Biochemist: The target is a DUF3846 domain-containing protein from Streptomyces, and the binder is a nanobody, numbered sequentially. How does the starting design sit?

Target: MPAAAFALILHPDASFRVIEWPRTGNTLSILYREIDCTSITVVDLSPEVSMWLDDEGILKNSPVNFPALQLYALTAPVHQTYHGTTVFTGGPDARGDTKGLTLDNCQALLKLVGIDVPTIPDPRTN

Starting design: QVQLVESGGGLVQPGRSLRLSCAASGYTLSDSFIAWYRQAPGKQRELVASIFMNDNTYYADSVKGRFTISRDNGKNTVYLQMNSLKPEDTAVYYCNVVGKNYWGQGTQVTVSS

Structure prediction before any mutation:
Amino acid sequence: MPAAAFALILHPDASFRVIEWPRTGNTLSILYREIDCTSITVVDLSPEVSMWLDDEGILKNSPVNFPALQLYALTAPVHQTYHGTTVFTGGPDARGDTKGLTLDNCQALLKLVGIDVPTIPDPRTN
Amino acid sequence: QVQLVESGGGLVQPGRSLRLSCAASGYTLSDSFIAWYRQAPGKQRELVASIFMNDNTYYADSVKGRFTISRDNGKNTVYLQMNSLKPEDTAVYYCNVVGKNYWGQGTQVTVSS
């Protein structure tokens, strides 16, 4: 069974990272660190996939994240722009904790925005 | 209880067609982000096609124009119509709700002369 222990970081310049998403612990601190913000918000792509970003990205004049916007546009009509670094995770589990994604899930998201990565490196080995 | 079941695989000659099914119970596929993946021996699982809640679709370049993903909400089923099959399409095919970590047995597709 593949591990659902990862999150996908997608930057406005279309660079990306796959990071570990712990089963327990302070996942919120990971989000604040990776997004580099003090006020975080969530946008759901589906019941099972969440996109996290700076709630104040527009106020800070952060760059539009066109890859993240493309992902959102494939799931629903676009009503606003999304700015800065985005982090993609699973949805809430039965306890309300945020689930990780599998590497297959991360690959699926990347391919949808035209980032063709045949093999996603497991961050636990690097 | 949520269940996704893949079916419709088989052994076929190159150039033929197969239709795969992904049937769900206990989970509504019409409001879900559904993907078909495939895994050939010795390779990592790769995305083949996906269908979004608003019926927008995505296809990998290697299958574009040959495969069609669709949804029948009345049957709570997602299909993968695979036309003009090639030996490189040989793999086990899995359907998955993107974001869920549930992977069944899949359905084997073998394209061989």
């Amino acid at each position: 069974m593949p591990a659902a222990a990862f999150a996908l970081i997608l930057h406005p310049d279309a660079s990306f990272r796959v990071i570990e998403w712990p089963r327990t612990g302070n996942t919120l601190s990971i989000l604040y660190r990776e997004i580099d913000c003090t006020s975080i918000t969530v946008v759901d792509l589906s019941p099972e996939v969440s996109m996290w970003l700076d709630d104040e990205g527009i106020l800070k004049n952060s760059p539009v994240n066109f890859p993240a916007l493309q992902l959102y546009a494939l799931t629903a009509p676009v009503h606003q722009t999304y700015h800065g670094t985005t982090v993609f995770t699973g949805g809430p589990d039965a306890r309300g904790d945020t689930k990780g994604l599998t590497l297959d899930n991360c690959q699926a998201l990347l391919k949808l925005v035209g980032i063709d990565v045949p093999t996603i490196p497991d961050p636990r080995t690097n | 209880q949520v269940q996704l079941v893949e079916s419709g695989g088989g052994l076929v000659q190159p150039g033929r067609s197969l239709r795969l099914s992904c049937a769900a119970s206990g989970y509504t596929l019409s409001d879900s982000f559904i993907a078909w993946y495939r895994q050939a021996p010795g390779k990592q699982r790769e995305l083949v096609a996906s269908i979004f809640m608003n019926d927008n679709t995505y296809y990998a370049d290697s299958v574009k124009g040959r495969f069609t993903i669709s949804r029948d909400n009345g049957k709570n089923t997602v299909y993968l119509q695979m036309n003009s099959l090639k030996p490189e399409d040989t793999a086990v095919y899995y359907c998955n709700v993107v974001g869920k970590n549930y992977w069944g047995q899949g359905t084997q597709v073998t394209v061989s002369s």

Structural biologist: The nanobody's F33, F52 and Y58 gather around target L112, while its framework meets target D104, A108 and K111. Binder Y27 and K100 engage target E48, and binder N101 and W103 reach the target's N-terminus. All structures, and all verdicts on binding, are computed rather than measured.

Biochemist: How does Y58H affect the predicted favourability of binding?

Structural biologist: It goes down. In CDR2, Y58 rests against target K111 and L112; with histidine, no reliable pose emerges. A smaller, more polar ring probably covers that surface less well.

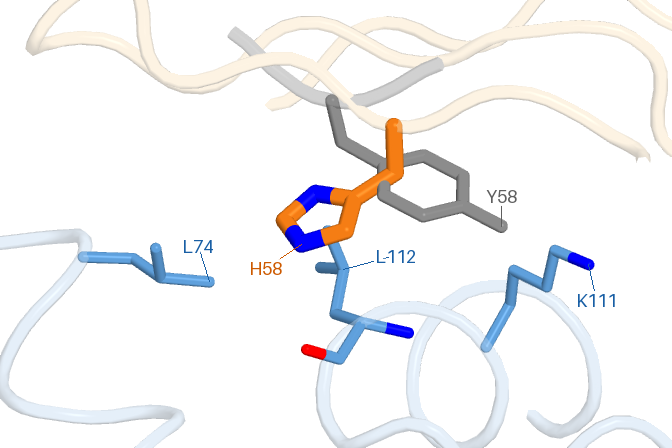
Y58H near target L74, K111 and L112, with the old side chain gray, the new one orange and target residues blue. Here and below, any dashes link polar atoms that lie close in one sampled model; some don't hold up in repeat predictions, and the text doesn't count them.

Biochemist: Say whether Y27I raises predicted binding.

Structural biologist: It doesn't; it lowers it sharply. Y27, in CDR1, hydrogen-bonds to target E48, which an isoleucine side chain cannot do. That may matter here, but the variant's placement is too uncertain to tell.

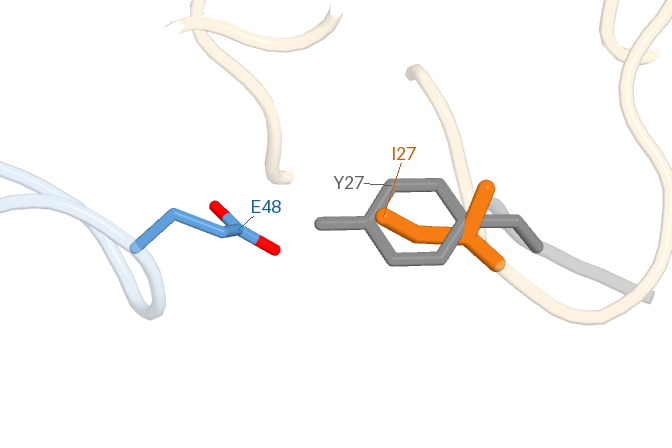
Y27I beside target E48.

Biochemist: Does Y58F tend to improve or spoil modelled binding?

Structural biologist: It tends to improve it. Phenylalanine keeps the packing against target K111 and L112, so the hydroxyl seems dispensable. Target K111 also gains a salt bridge with binder E46 and a hydrogen bond to the backbone of binder L47. This becomes the best design so far.

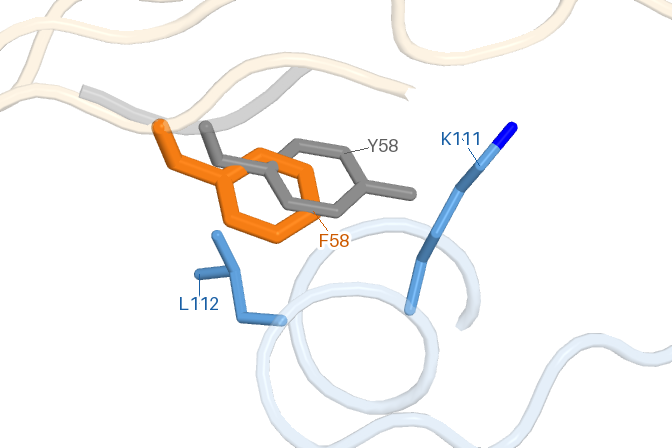
Y58F beside target K111 and L112.

Biochemist: Classify the predicted effect of S32F on affinity: enhancing, neutral or detrimental?

Structural biologist: Detrimental. The CDR1 serine has no lasting contact, whereas phenylalanine lies against target P47 and E48. But binder F33 trades target L112 for L45, S46 and V49, and binder Y27 loses its hydrogen bond. In this setting, the rearrangement apparently costs more than it brings.

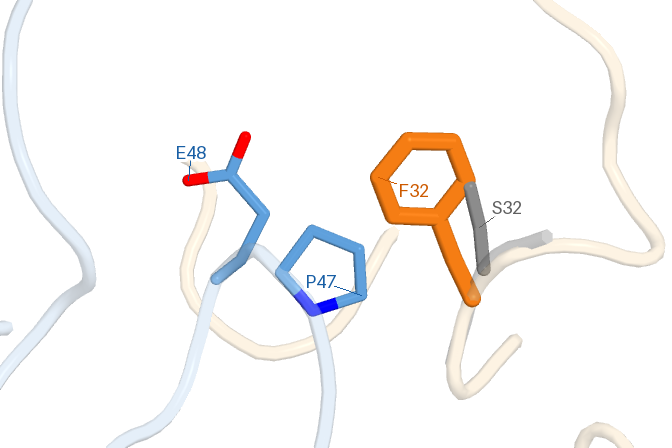
S32F beside target P47 and E48.

Biochemist: What happens to predicted binding with F33I+G99Q?

Structural biologist: It goes down, and the nanobody docks differently. Binder residue 33 leaves target L112 for F66 and Q70. In CDR3, the glycine skims the region around target E48 and N105, while the glutamine only brushes A14 and V113. Either mutation could drive the move.

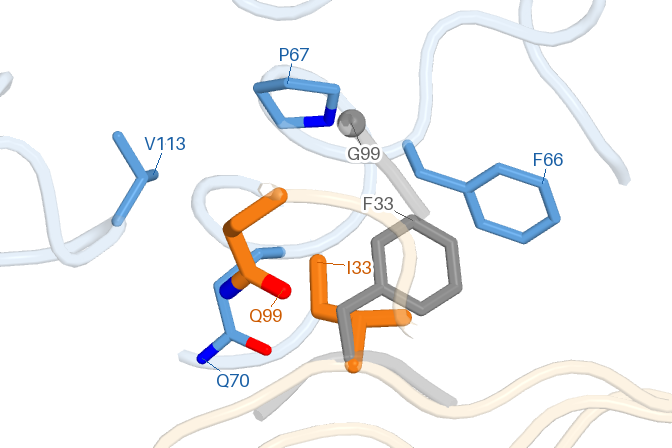
F33I+G99Q near target F66, P67, Q70 and V113, with the old binder laid onto the new pose.

Biochemist: Does F52K+K100E raise predicted binding?

Structural biologist: No, it lowers it greatly, leaving no dependable pose. Binder F52 covers target L74, T75 and L112, an unpromising place for a charge. At binder position 100, glutamate would replace a salt bridge to target E48 with repulsion. Both could contribute.

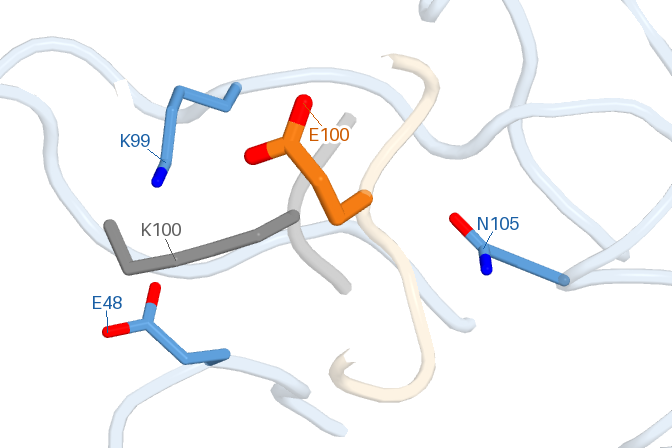
K100E near target E48, K99 and N105, with the variant laid onto the earlier design's pose.

Biochemist: Is F33Y+K100Y expected to improve or spoil binding?

Structural biologist: To spoil it badly. One mutation adds a hydroxyl to the ring touching target L112; the other swaps the salt bridge to target E48 for a bulky ring. The complex is poorly defined, and their effects cannot be separated.

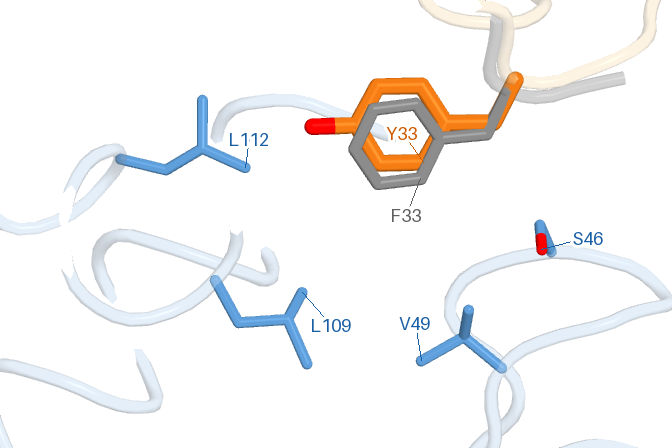
F33Y near target S46, V49, L109 and L112, with the variant laid onto the earlier design's pose.

Biochemist: Is M53V enhancing, neutral or detrimental to computed affinity?

Structural biologist: Strongly detrimental. In CDR2, M53 leans on target S46. Valine may be too short to fill that space, though no trustworthy pose is available to show it.

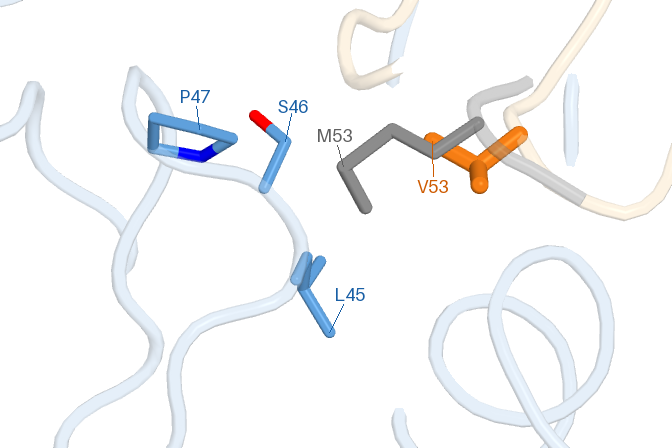
M53V near target L45, S46 and P47.

Biochemist: How does predicted binding respond to D31G+N56D?

Structural biologist: It drops steeply, with no settled pose. Binder D31 only grazes target P47, but glycine could loosen CDR1. Binder N56 hydrogen-bonds to the backbone of target L74, and aspartate cannot act as a donor there. Either might be responsible.

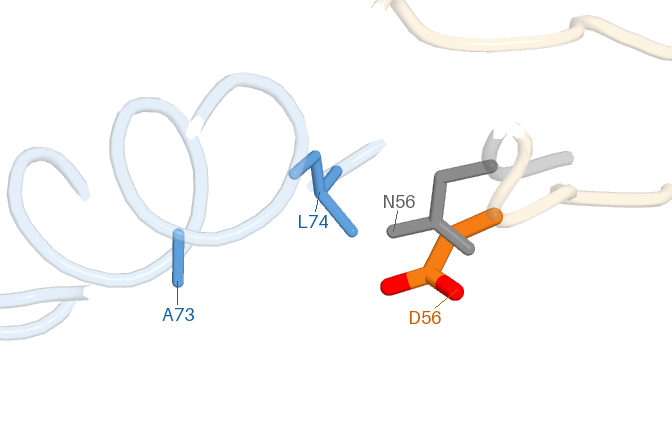
N56D beside target A73 and L74.

Biochemist: Say whether V98K raises modelled binding.

Structural biologist: It doesn't; it lowers it greatly. V98, in CDR3, lightly touches target S46, E48, V49 and N105. Lysine gives no convincing pose despite the nearby glutamate, perhaps because a long, charged chain is hard to bury there.

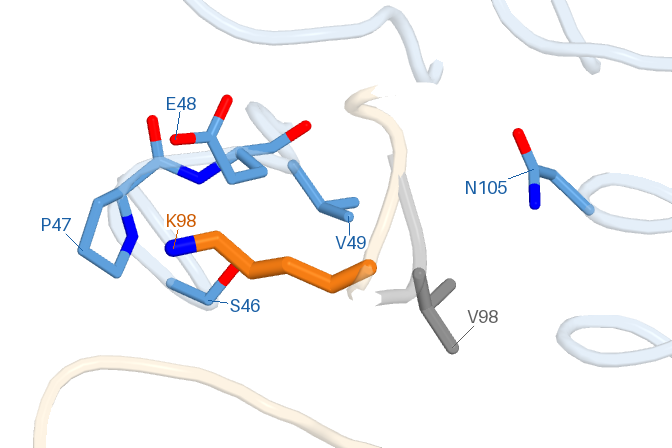
V98K near target S46, E48, V49 and N105, with the variant laid onto the earlier design's pose.

Biochemist: Does S50Y help or harm predicted binding?

Structural biologist: It harms it severely. This CDR2 serine just reaches target L112, and with tyrosine the nanobody cannot be placed reliably. There is probably no room for the ring.

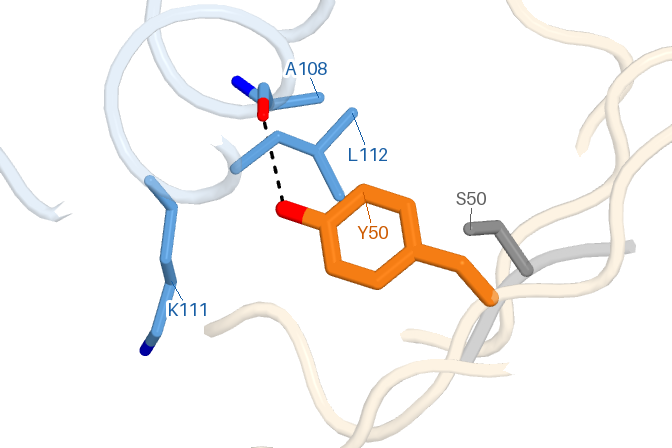
S50Y near target A108, K111 and L112.

Biochemist: How would you classify the predicted effect of F52L+N101D on affinity?

Structural biologist: Detrimental. Leucine keeps target L74 and L112 but loses T75. In CDR3, N101 hydrogen-bonds to the backbone of target P2 and touches A4 and T102; aspartate retains only T102. Both hydrogen bonding and the salt bridge to target K111 also go. The cost may be shared between the mutations.

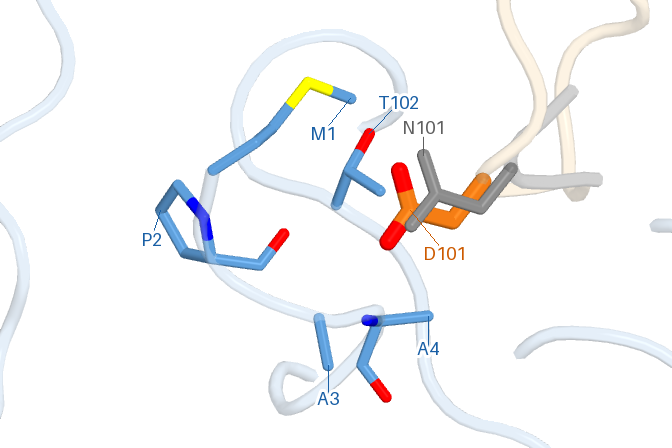
N101D near target M1, P2, A4 and T102.

Biochemist: How does M53I+F58K affect the computed favourability of binding?

Structural biologist: It goes far down, and the pose becomes uncertain. Isoleucine reshapes the side chain against target S46, while lysine replaces a ring with positive charge beside target K111 and L112. I suspect the lysine, but this pair cannot establish that.

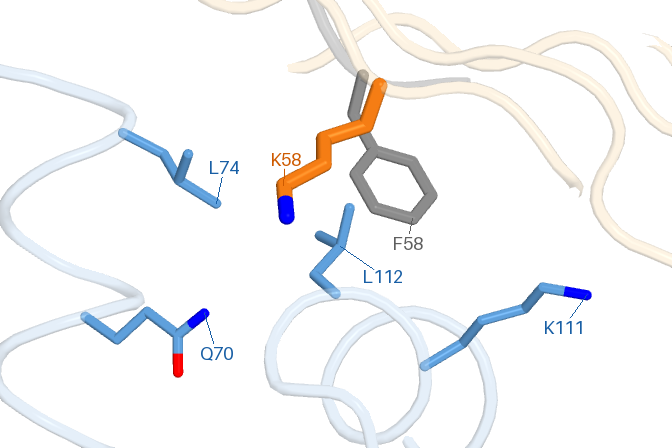
F58K near target Q70, L74, K111 and L112.

Biochemist: Does F58E raise predicted binding?

Structural biologist: No, it lowers it sharply. Glutamate might seem a partner for target K111, yet it scarcely reaches K111 or L112, and binder E46 and L47 lose their polar links to K111. The position appears to need a hydrophobic ring more than a complementary charge.

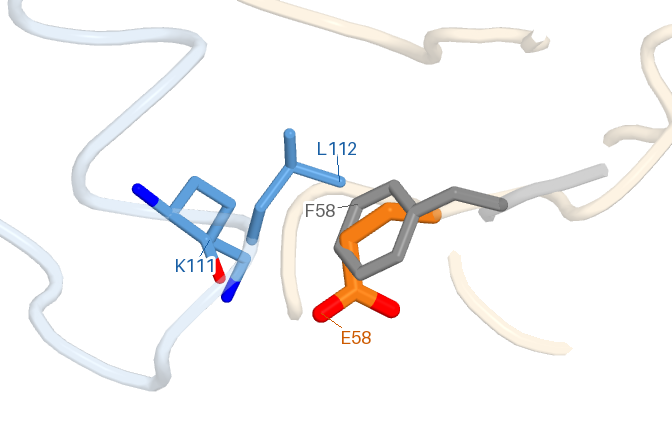
F58E beside target K111 and L112.

Biochemist: Does S32F+K100S tend to improve or spoil predicted binding?

Structural biologist: It tends to improve it. F32 again lies against target P47 and E48, and binder F33 moves from target L112 to L45 and S46. Serine gives up the salt bridge to target E48 but removes a positive charge near target K99. Since S32F alone loses ground, K100S makes the difference here, perhaps by easing repulsion or crowding. The pair joins Y58F in the best design so far.

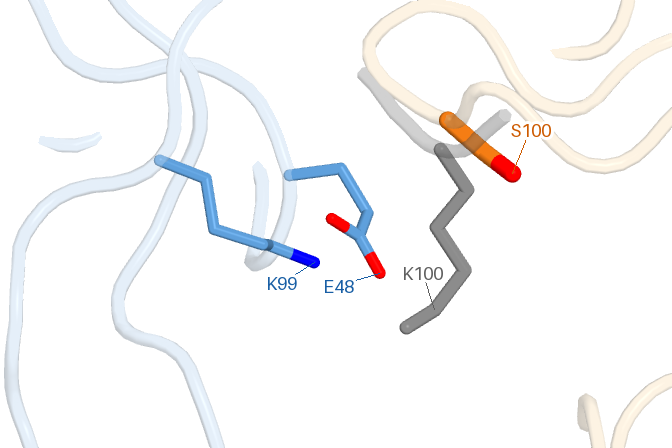
K100S near target E48 and K99.

Biochemist: Classify N56K for predicted affinity: enhancing, neutral or detrimental?

Structural biologist: Strongly detrimental. Lysine lies against target L74 but loses asparagine's hydrogen bond to its backbone. Binder Q44 and N54 gain hydrogen bonds to target T119 and the A73 backbone, while binder Y37 leaves target A108 and the polar links to target K111 disappear. In this setting, that seems a poor exchange.

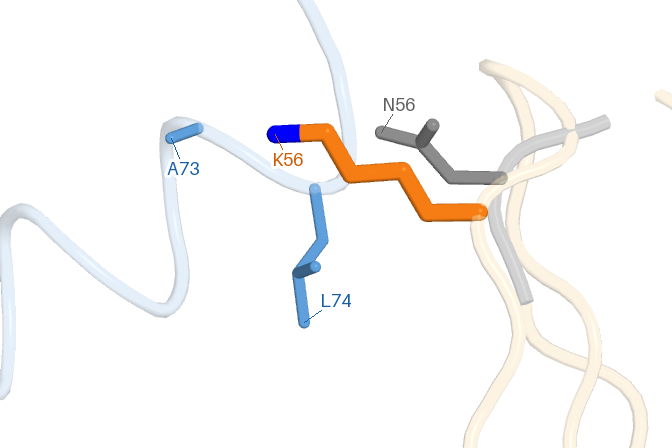
N56K beside target A73 and L74.

Biochemist: What does N56K+V98I do to predicted binding?

Structural biologist: It goes up. K56 again trades the hydrogen bond for packing on target L74, and the polar links to target K111 again vanish. Isoleucine keeps valine's light contacts and extends them to target A108 and L112. Compared with N56K alone, V98I turns the result around, possibly through better filling, though such faint contacts hardly explain the whole swing. Both mutations enter the best design so far.

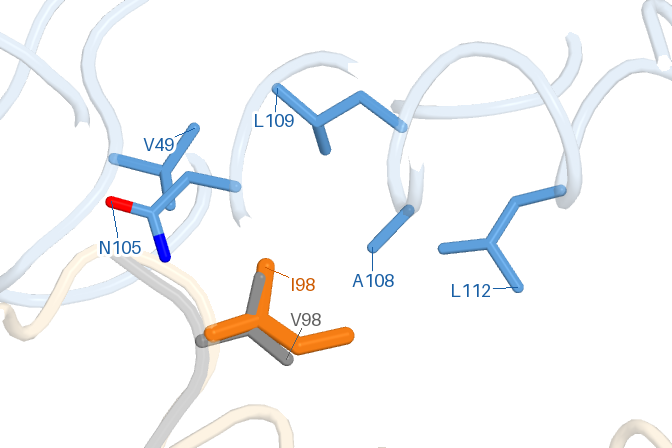
V98I near target V49, N105, A108, L109 and L112.

Biochemist: Say whether M53I raises predicted binding.

Structural biologist: It does. Like methionine in this design, isoleucine touches target S46 and T75, but now the backbones of binder I53 and N54 both hydrogen-bond to the backbone of target L74. Isoleucine may steady the loop while offering more bulk than valine, although valine's result comes from a different background. The mutation is kept.

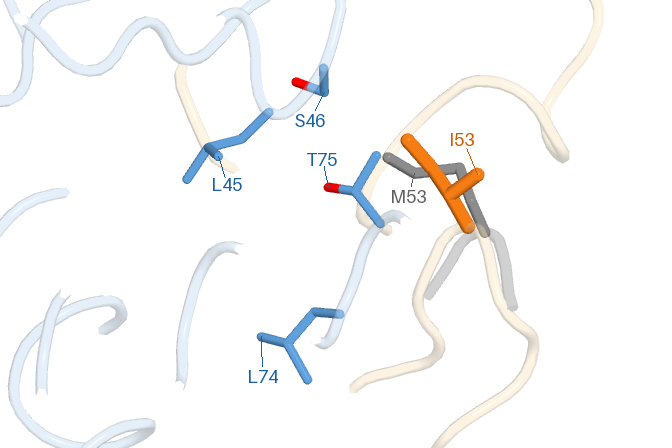
M53I near target L45, S46, L74 and T75.

Biochemist: Which design is best overall?

Structural biologist: The one carrying S32F+M53I+N56K+Y58F+V98I+K100S. Its predicted binding is far better than the starting design's, and its interface is modelled with confidence.

Final design: QVQLVESGGGLVQPGRSLRLSCAASGYTLSDFFIAWYRQAPGKQRELVASIFINDKTFYADSVKGRFTISRDNGKNTVYLQMNSLKPEDTAVYYCNVIGSNYWGQGTQVTVSS

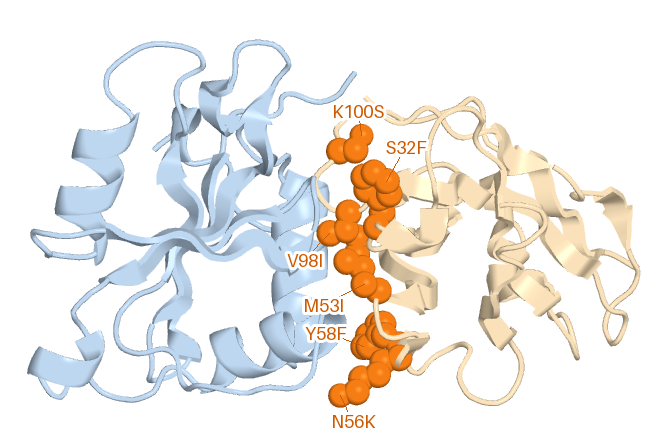
The whole final complex, with the target pale blue, the binder pale orange and side chains that differ from the start as orange spheres.

Biochemist: So what does this target want from a binder?

Structural biologist: The predictions favor hydrophobic cover over target L74, L112 and the stem of K111, supplied by binder F33, L47, F52 and F58. Position 58 does best with phenylalanine, ahead of tyrosine, histidine or glutamate. Binder I53 and N54 add backbone hydrogen bonds to target L74. Around the edge, binder N101 hydrogen-bonds to the backbone of target P2, binder W103 rests on P2 and D104, and binder R45 forms a salt bridge with D104.

Some choices are favored only in company: F32, against target P47 and E48, with a small serine at binder position 100, and K56 with isoleucine at 98. Each pair is worth keeping together.

The predictions argue against charge at binder position 58, lysine at 98, a bulky ring at 50 and valine at 53, and against isoleucine at 27 while Y27 engages target E48. Overall, they favor well-fitted nonpolar side chains and backbone hydrogen bonds over chasing the target's charges.